Designing a minibinder against a Fibrobacter head decoration protein D

The target is a protein from an unclassified Fibrobacter, annotated as bacteriophage lambda head decoration protein D. The sequence used here may be one domain of it. The site is a patch of strand surface with an adjoining loop, and the binder is a helical miniprotein of 76 residues. Computation is the only source of the structures and binding effects described here, and none of them has been measured.

Target sequence: MSTKINFDNDIAGDFPIHSEVVKIGANQNLKRGAILAVNSAGADKGLVLVAGDAKPVARLMADVNTGADGGYALVARTGCFADGSIVIGEGANVQTVKDELAARCLFFKAVDGVKD

Starting binder sequence: SPAMRKEMRALIKEALEEFLKENGVELSEKQRKKFIKEPANIYLQMIQNGEKDYDALFQAVMAVFKFLLQEARAAQ

Folding the sequences together gives this model.
Amino acid sequence: MSTKINFDNDIAGDFPIHSEVVKIGANQNLKRGAILAVNSAGADKGLVLVAGDAKPVARLMADVNTGADGGYALVARTGCFADGSIVIGEGANVQTVKDELAARCLFFKAVDGVKD
Amino acid sequence: SPAMRKEMRALIKEALEEFLKENGVELSEKQRKKFIKEPANIYLQMIQNGEKDYDALFQAVMAVFKFLLQEARAAQ
């Protein structure tokens, strides 16, 4: 039984991180690094894991678990993060998500020398 | 820590009372619990990401209060 403390090791550059609180949709069980999109059920229903061709808009800054009512979580709108930290849903393409997020100044790049 | 969570929730509860006063709002007991729990979760997420600036923490708590109030009004 070991505990790992993981502070800021997924940051990959100097671009400023702008964080904000957003609503998270119902029944989301997501890890830090998940990429979120606007909910197809409506913008008022909260962000969900990006899947298919949904447009990515944010990156989770914490693990989140929501029930039927959804919840709230801290996300990054901008920043530069390790591309190994990306989590996406079924049918989404990593490179497409990265390209679309780059237009929002949310960047992902390879991190040199991260070895176990 | 239990002690930090207790102090945090006390601070959030105090901020909530001021927020409700400023907005002329009364909440049910169930709503009050939600208005404390959700900002507390955000506060902890910010601490876990290294936030130390009280103004940033306070602004995040206030943002959650505003979101929750908008939802409560929209449900009526």

On the target, the site comprises strand residues Val21, Val22, Lys23, Tyr72, Ala73 and Leu74, and loop residues Met61, Ala62 and Asp63. The starting binder meets it with two helices. From helix 2, Glu38 lies against target Tyr72, Ile42 against Val21, Tyr72 and Ala73, and Met46 against Leu74. Binder Gln45 and Asn49 hydrogen-bond to the backbone of target Leu74 and Met61, respectively. From helix 3, Phe67, Leu68 and Glu71 gather around target Tyr72, with Glu71 also reaching Lys23.

Each variant is made from the baseline, the best design so far, and compared with it. All replacements are in the binder.

Variant 1. Tyr54Arg, in helix 3, is favored by the calculation. Neither the tyrosine nor the arginine makes a lasting contact with the target, so the interface does not explain the gain. Exchanging an aromatic ring for a flexible, charged side chain may suit the binder's own helix or surface. Arg54 becomes part of the baseline.

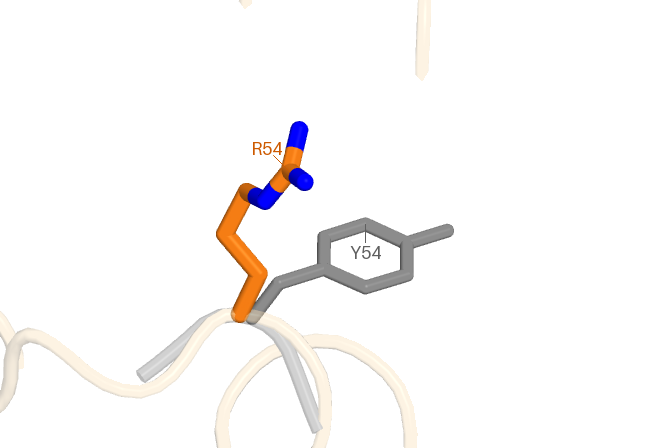
Tyr54Arg, with no target residue near enough to draw; close-ups show the old side chain in gray, the new one in orange and target residues in blue. Only one of the repeated predictions is pictured each time, with dashes for its possible hydrogen bonds; the discussion ignores those that don't recur across predictions.

Variant 2. Glu71Tyr, in helix 3, is strongly disfavored by the calculation. In the baseline, Glu71 forms a salt bridge with target Lys23 and a hydrogen bond with target Tyr72. With tyrosine here, the binder can no longer be placed reliably on the target. Tyrosine can hydrogen-bond, but it is bulky and has no negative charge to pair with the lysine, and either difference could be responsible. Glu71 stays.

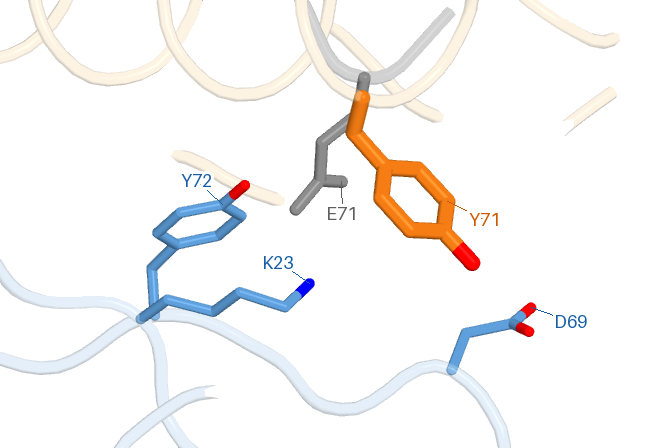
Glu71Tyr laid onto the baseline's pose, with target Lys23, Asp69 and Tyr72.

Variant 3. The calculation strongly disfavors Glu71Leu as well. Leucine is closer to glutamate in size and suits a helix, but its side chain can form neither the salt bridge to target Lys23 nor the hydrogen bond to target Tyr72. Again no dependable pose emerges. This suggests that the missing polar chemistry matters more than added bulk, and the baseline is unchanged.

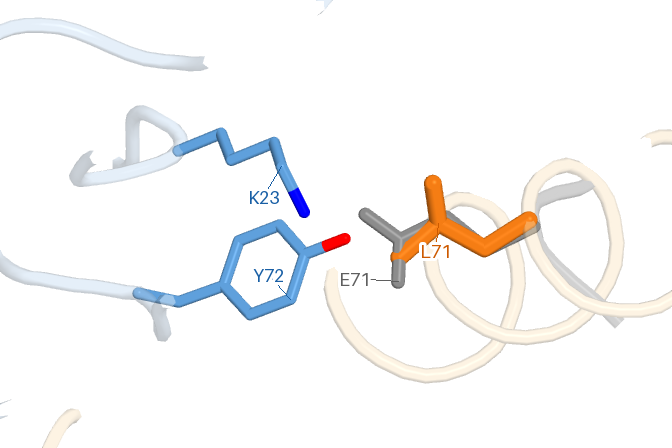
Glu71Leu laid onto the baseline's pose, with target Lys23 and Tyr72.

Variant 4. Arg32Val and Glu38Asn in helix 2, made together with Val64Ile and Phe67His in helix 3, are strongly disfavored. In the baseline, binder Arg32 has no regular target partner, Glu38 rests against target Tyr72, Val64 grazes target Val21, and Phe67 covers both Val21 and Tyr72. The variant's placement is too uncertain to assign new contacts. A polar histidine may be a poor cover for that hydrophobic surface, and asparagine has less reach than glutamate, but the four effects cannot be separated. None of the replacements is kept.

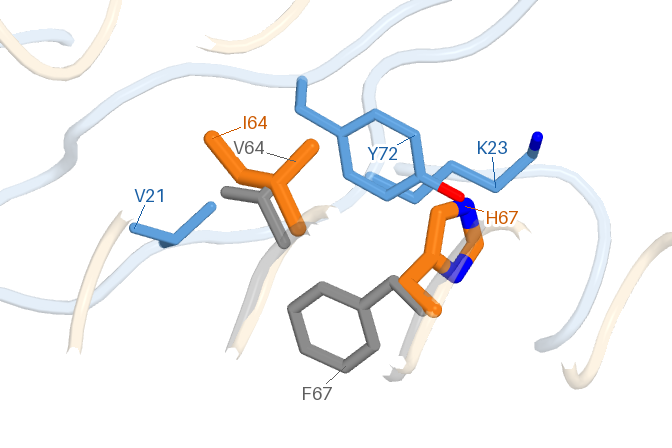
Phe67His and Val64Ile laid onto the baseline's pose, with target Val21, Lys23 and Tyr72.

Variant 5. Glu38Leu and Gln45Val in helix 2, Lys52His in a loop and Leu68Ala in helix 3 form a set that the calculation strongly disfavors. The binder moves to a different pose. Positions 38 and 68 both leave target Tyr72, with Leu38 now against target Phe7 and Ala68 just brushing Ile5. Gln45 lay against target Ala62 and hydrogen-bonded to the Leu74 backbone, whereas Val45 has no persistent contact. Position 52 is off the interface in both designs. Removing a backbone hydrogen bond while trimming the cover on Tyr72 plausibly undermines the original pose, though no single replacement can be blamed. The baseline stands.

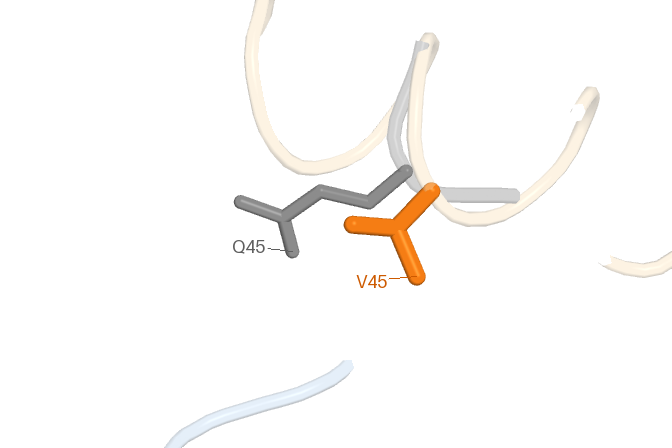
Gln45Val, with the baseline binder laid onto the new pose and no target residue near enough to draw.

Variant 6. Met46Val and Gln48Glu in helix 2, combined with Phe65Leu and Phe67Met in helix 3, are favored by the calculation. Val46 keeps the contact that methionine made with target Leu74. Glu48 gives up a marginal contact with target Phe7, and position 65 is away from the target before and after. Met67 retains target Val21 and Tyr72 and also reaches Val22 and Lys23. Elsewhere, binder Gln45 gains a contact with target Ala73, and binder Val64 with Tyr72.

A flexible methionine may follow the strand surface better than a rigid ring and let its neighbors settle closer, but the credit belongs to the group. All four replacements enter the baseline.

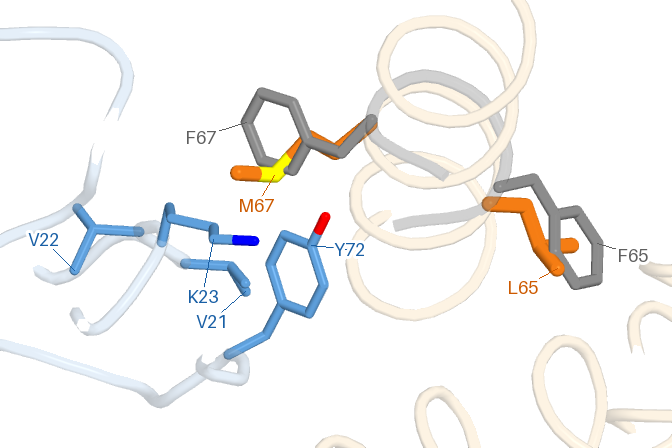
Phe67Met and Phe65Leu, with target Val21, Val22, Lys23 and Tyr72.

Variant 7. Ala56Ser, in helix 3, leaves the calculation essentially indifferent. Neither side chain engages the target, and the small added hydroxyl appears to be tolerated without offering anything. The baseline keeps Ala56.

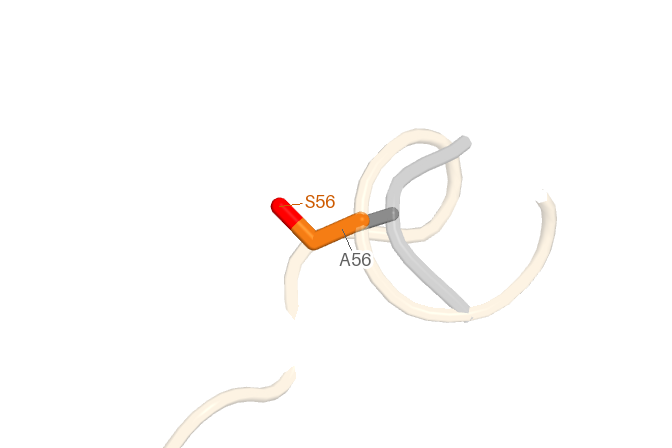
Ala56Ser, with no target residue within drawing distance.

Variant 8. Leu44Met, in helix 2, is neither favored nor disfavored. Although it is next to Gln45 in sequence, position 44 has no sustained target contact with either residue. One helix-friendly hydrophobic side chain probably serves about as well as the other, and Leu44 is retained.

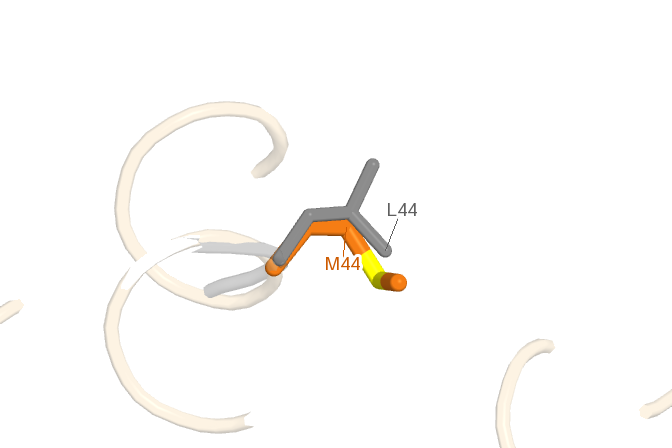
Leu44Met, with no target residue close enough to show.

Variant 9. Glu71Arg is strongly disfavored by the calculation. It puts a positive charge where glutamate paired with target Lys23 and hydrogen-bonded to target Tyr72, and the binder's position becomes uncertain. Repulsion from the lysine may contribute. Since the uncharged tyrosine and leucine also fare badly, however, loss of the carboxylate is the simpler explanation. Glu71 remains.

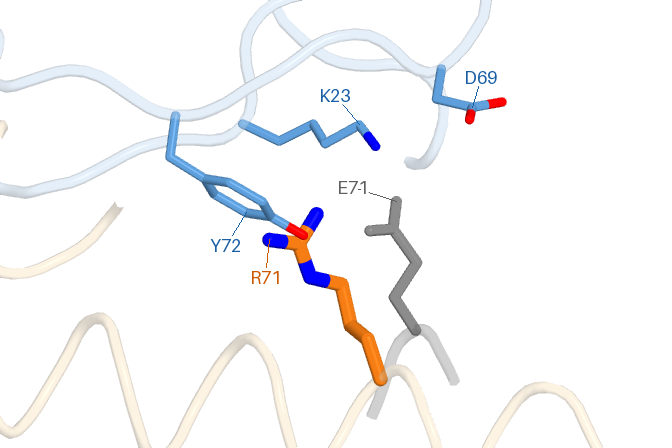
Glu71Arg laid onto the baseline's pose, with target Lys23, Asp69 and Tyr72.

Variant 10. With Glu71Gln, the result is again a design that the calculation strongly disfavors. Glutamine has nearly the size and shape of glutamate and could in principle still hydrogen-bond to target Tyr72, but it cannot form a salt bridge with target Lys23. Even this conservative change yields no trustworthy pose, which is good evidence that the negative charge itself matters. The baseline keeps its glutamate.

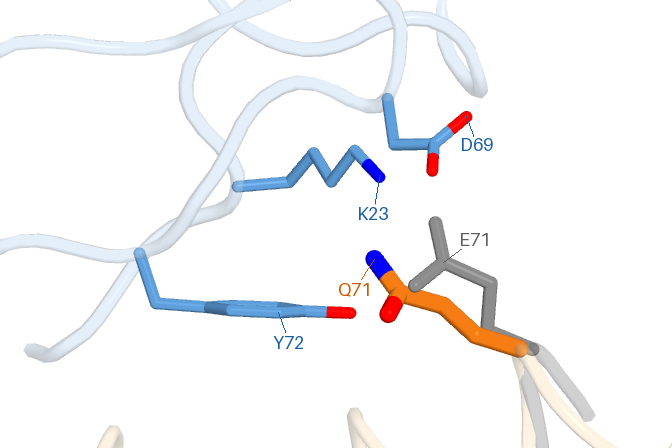
Glu71Gln laid onto the baseline's pose, with target Lys23, Asp69 and Tyr72.

Variant 11. Asn49Val in helix 2, along with Val64Trp, Met67Trp and Leu68Val in helix 3, is strongly disfavored. The binder docks differently. Asn49 hydrogen-bonded to target Arg32 and the Met61 backbone and touched Met61 and Leu74, while Val49 sits against Tyr72. Position 67 moves the opposite way, from target Val21, Val22, Lys23 and Tyr72 over to Met61 and Leu74. Positions 64 and 68 lose Tyr72 and find no stable partner. The tryptophans may be too large for the original fit, and valine cannot replace the asparagine's hydrogen bonds, but these causes are not isolated. The set is dropped.

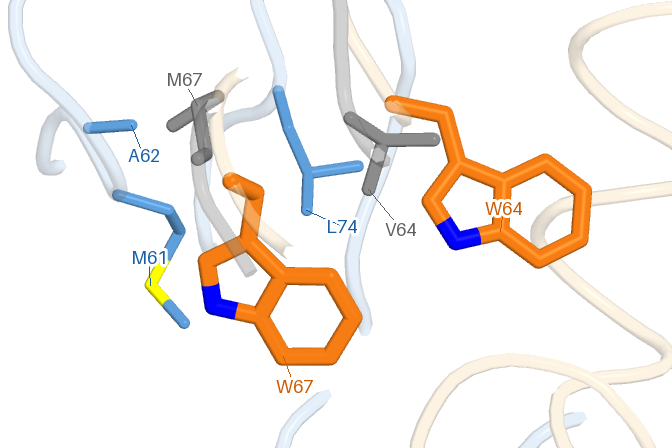
Met67Trp and Val64Trp, with the baseline binder laid onto the new pose and target Met61, Ala62 and Leu74 drawn.

Variant 12. The calculation strongly disfavors Glu38Pro, in helix 2. Proline lies against target Tyr72 just as glutamate does, so the contacts do not account for the loss. Proline restricts the backbone and lacks the amide hydrogen used in helical hydrogen bonding, and here it directly precedes the binder's Pro39. Distortion of the helix is therefore a reasonable guess. Glu38 stays.

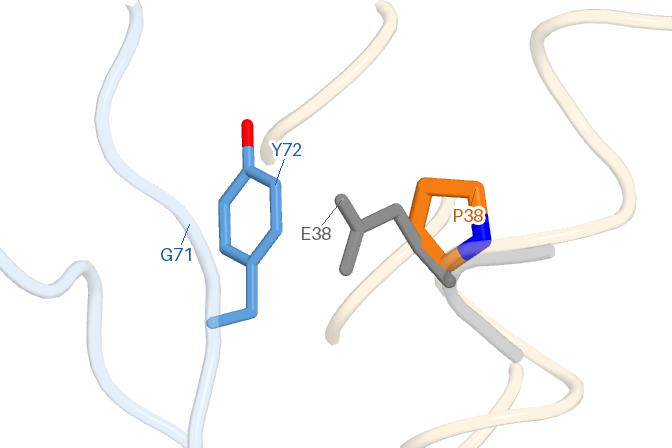
Glu38Pro, with target Gly71 and Tyr72.

Variant 13. Met67Val, in helix 3, is disfavored by the calculation. The shorter valine still touches target Tyr72 but no longer reaches Val21, Val22 or Lys23. Binder Ile42 also loses its contact with target Tyr72, and binder Asn49 its contact with Leu74. Binder Lys34 now lies against Tyr72 and hydrogen-bonds to it, which apparently does not compensate. Valine seems too small to span the two target strands, and Met67 is kept for the next variant.

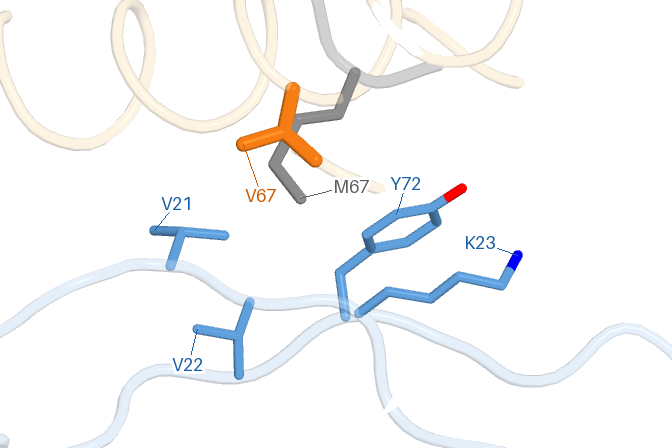
Met67Val, with target Val21, Val22, Lys23 and Tyr72.

Variant 14. Met67Ile is favored by the calculation. Isoleucine, one carbon larger than valine, holds on to target Val21, Val22 and Tyr72 and gives up Lys23. Binder Ala63 gains a contact with target Val21, and Ile42 stays against Tyr72. As in the valine variant, binder Lys34 touches and hydrogen-bonds to Tyr72 while Asn49 loses Leu74, so those shifts alone cannot explain the opposite outcomes. More likely, isoleucine is long enough to cover the target's valines while being more compact and less flexible than methionine. Ile67 joins the baseline.

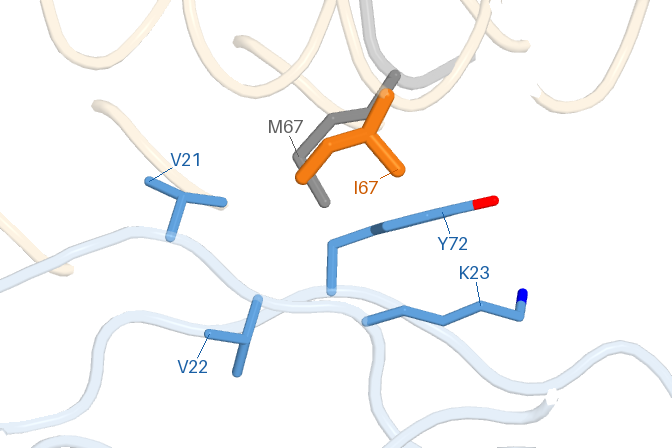
Met67Ile, with target Val21, Val22, Lys23 and Tyr72.

Variant 15. Asn49Arg, in helix 2, is strongly disfavored. In the current baseline, Asn49 touches target Met61 and hydrogen-bonds to its backbone. Arginine lies against Met61 and Leu74 but does not make that bond. Farther along the interface, binder Lys34 loses its hydrogen bond to target Tyr72, and Ile67 loses touch with Val22. The short amide appears to hold the helix in a position that a long, charged side chain does not preserve. Asn49 is retained.

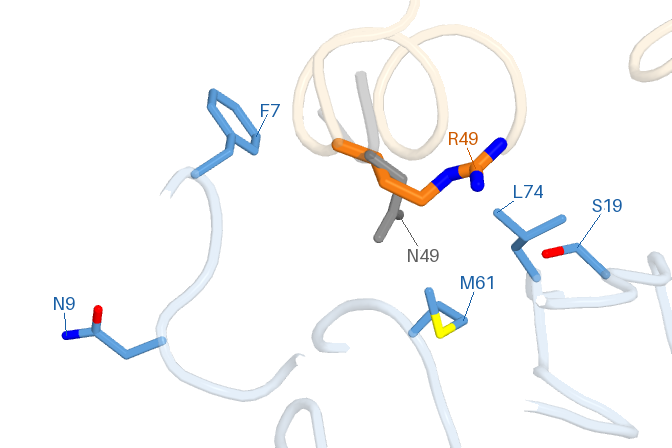
Asn49Arg, with target Phe7, Asn9, Ser19, Met61 and Leu74.

Variant 16. Leu11Ile and Leu20Gln in helix 1, together with Glu38His and Val46Phe in helix 2, are disfavored by the calculation. The helix 1 positions stay clear of the target. His38 keeps the contact with target Tyr72, and Phe46 reaches Val21 as well as Leu74. However, binder Lys34 loses both its contact and its hydrogen bond with Tyr72, and Ala63 comes away from target Val21. The new rings may displace their neighbors, or the helix 1 replacements may disturb the binder's own packing; this variant cannot distinguish the two. None is adopted.

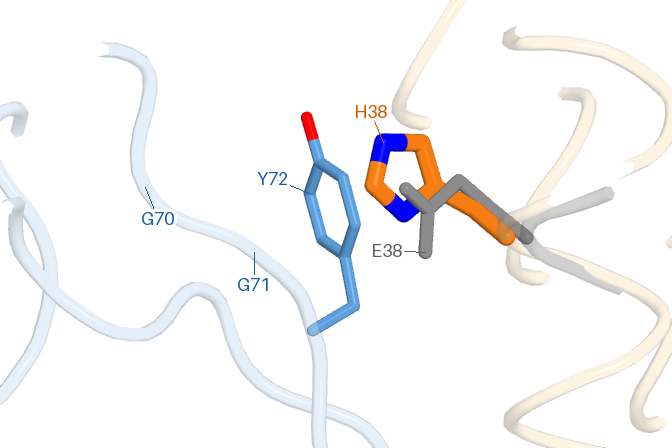
Glu38His, with target Gly70, Gly71 and Tyr72.

The best design overall is variant 14, which differs from the start by Met46Val, Gln48Glu, Tyr54Arg, Phe65Leu and Phe67Ile. The calculation favors it strongly over the starting binder and predicts its interface with confidence.

Final binder sequence: SPAMRKEMRALIKEALEEFLKENGVELSEKQRKKFIKEPANIYLQVIENGEKDRDALFQAVMAVLKILLQEARAAQ

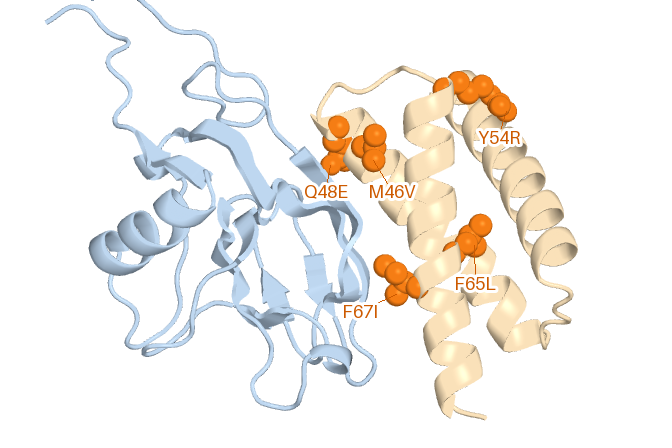
The final complex, with the target in pale blue, the binder in pale orange and the side chains that differ from the start as orange spheres.

For this target, the predictions favor a binder that surrounds Tyr72 and covers the neighboring valines, with polar anchors on either side. Binder Ile42, Ala63, Val64, Ile67 and Leu68 supply the hydrophobic center, Lys34 and Glu38 also meet Tyr72, and Val46 covers target Leu74. Position 67 does best with a medium-sized aliphatic side chain: isoleucine is preferred to methionine, and methionine to valine.

On one side, the predictions call for glutamate at binder position 71, paired with target Lys23 and hydrogen-bonded to Tyr72. On the other, they favor keeping the amides Gln45 and Asn49, which bond to the backbone of target Leu74 and Met61, although Gln45 is only ever replaced as part of a group. Away from the interface, arginine is preferred to tyrosine at position 54.

The predictions argue against removing the negative charge at position 71, even with glutamine, and against proline at 38 or arginine at 49. Sets of replacements that bring new aromatic rings into the hydrophobic center or remove the amide anchors also fare poorly, though their individual effects remain unresolved.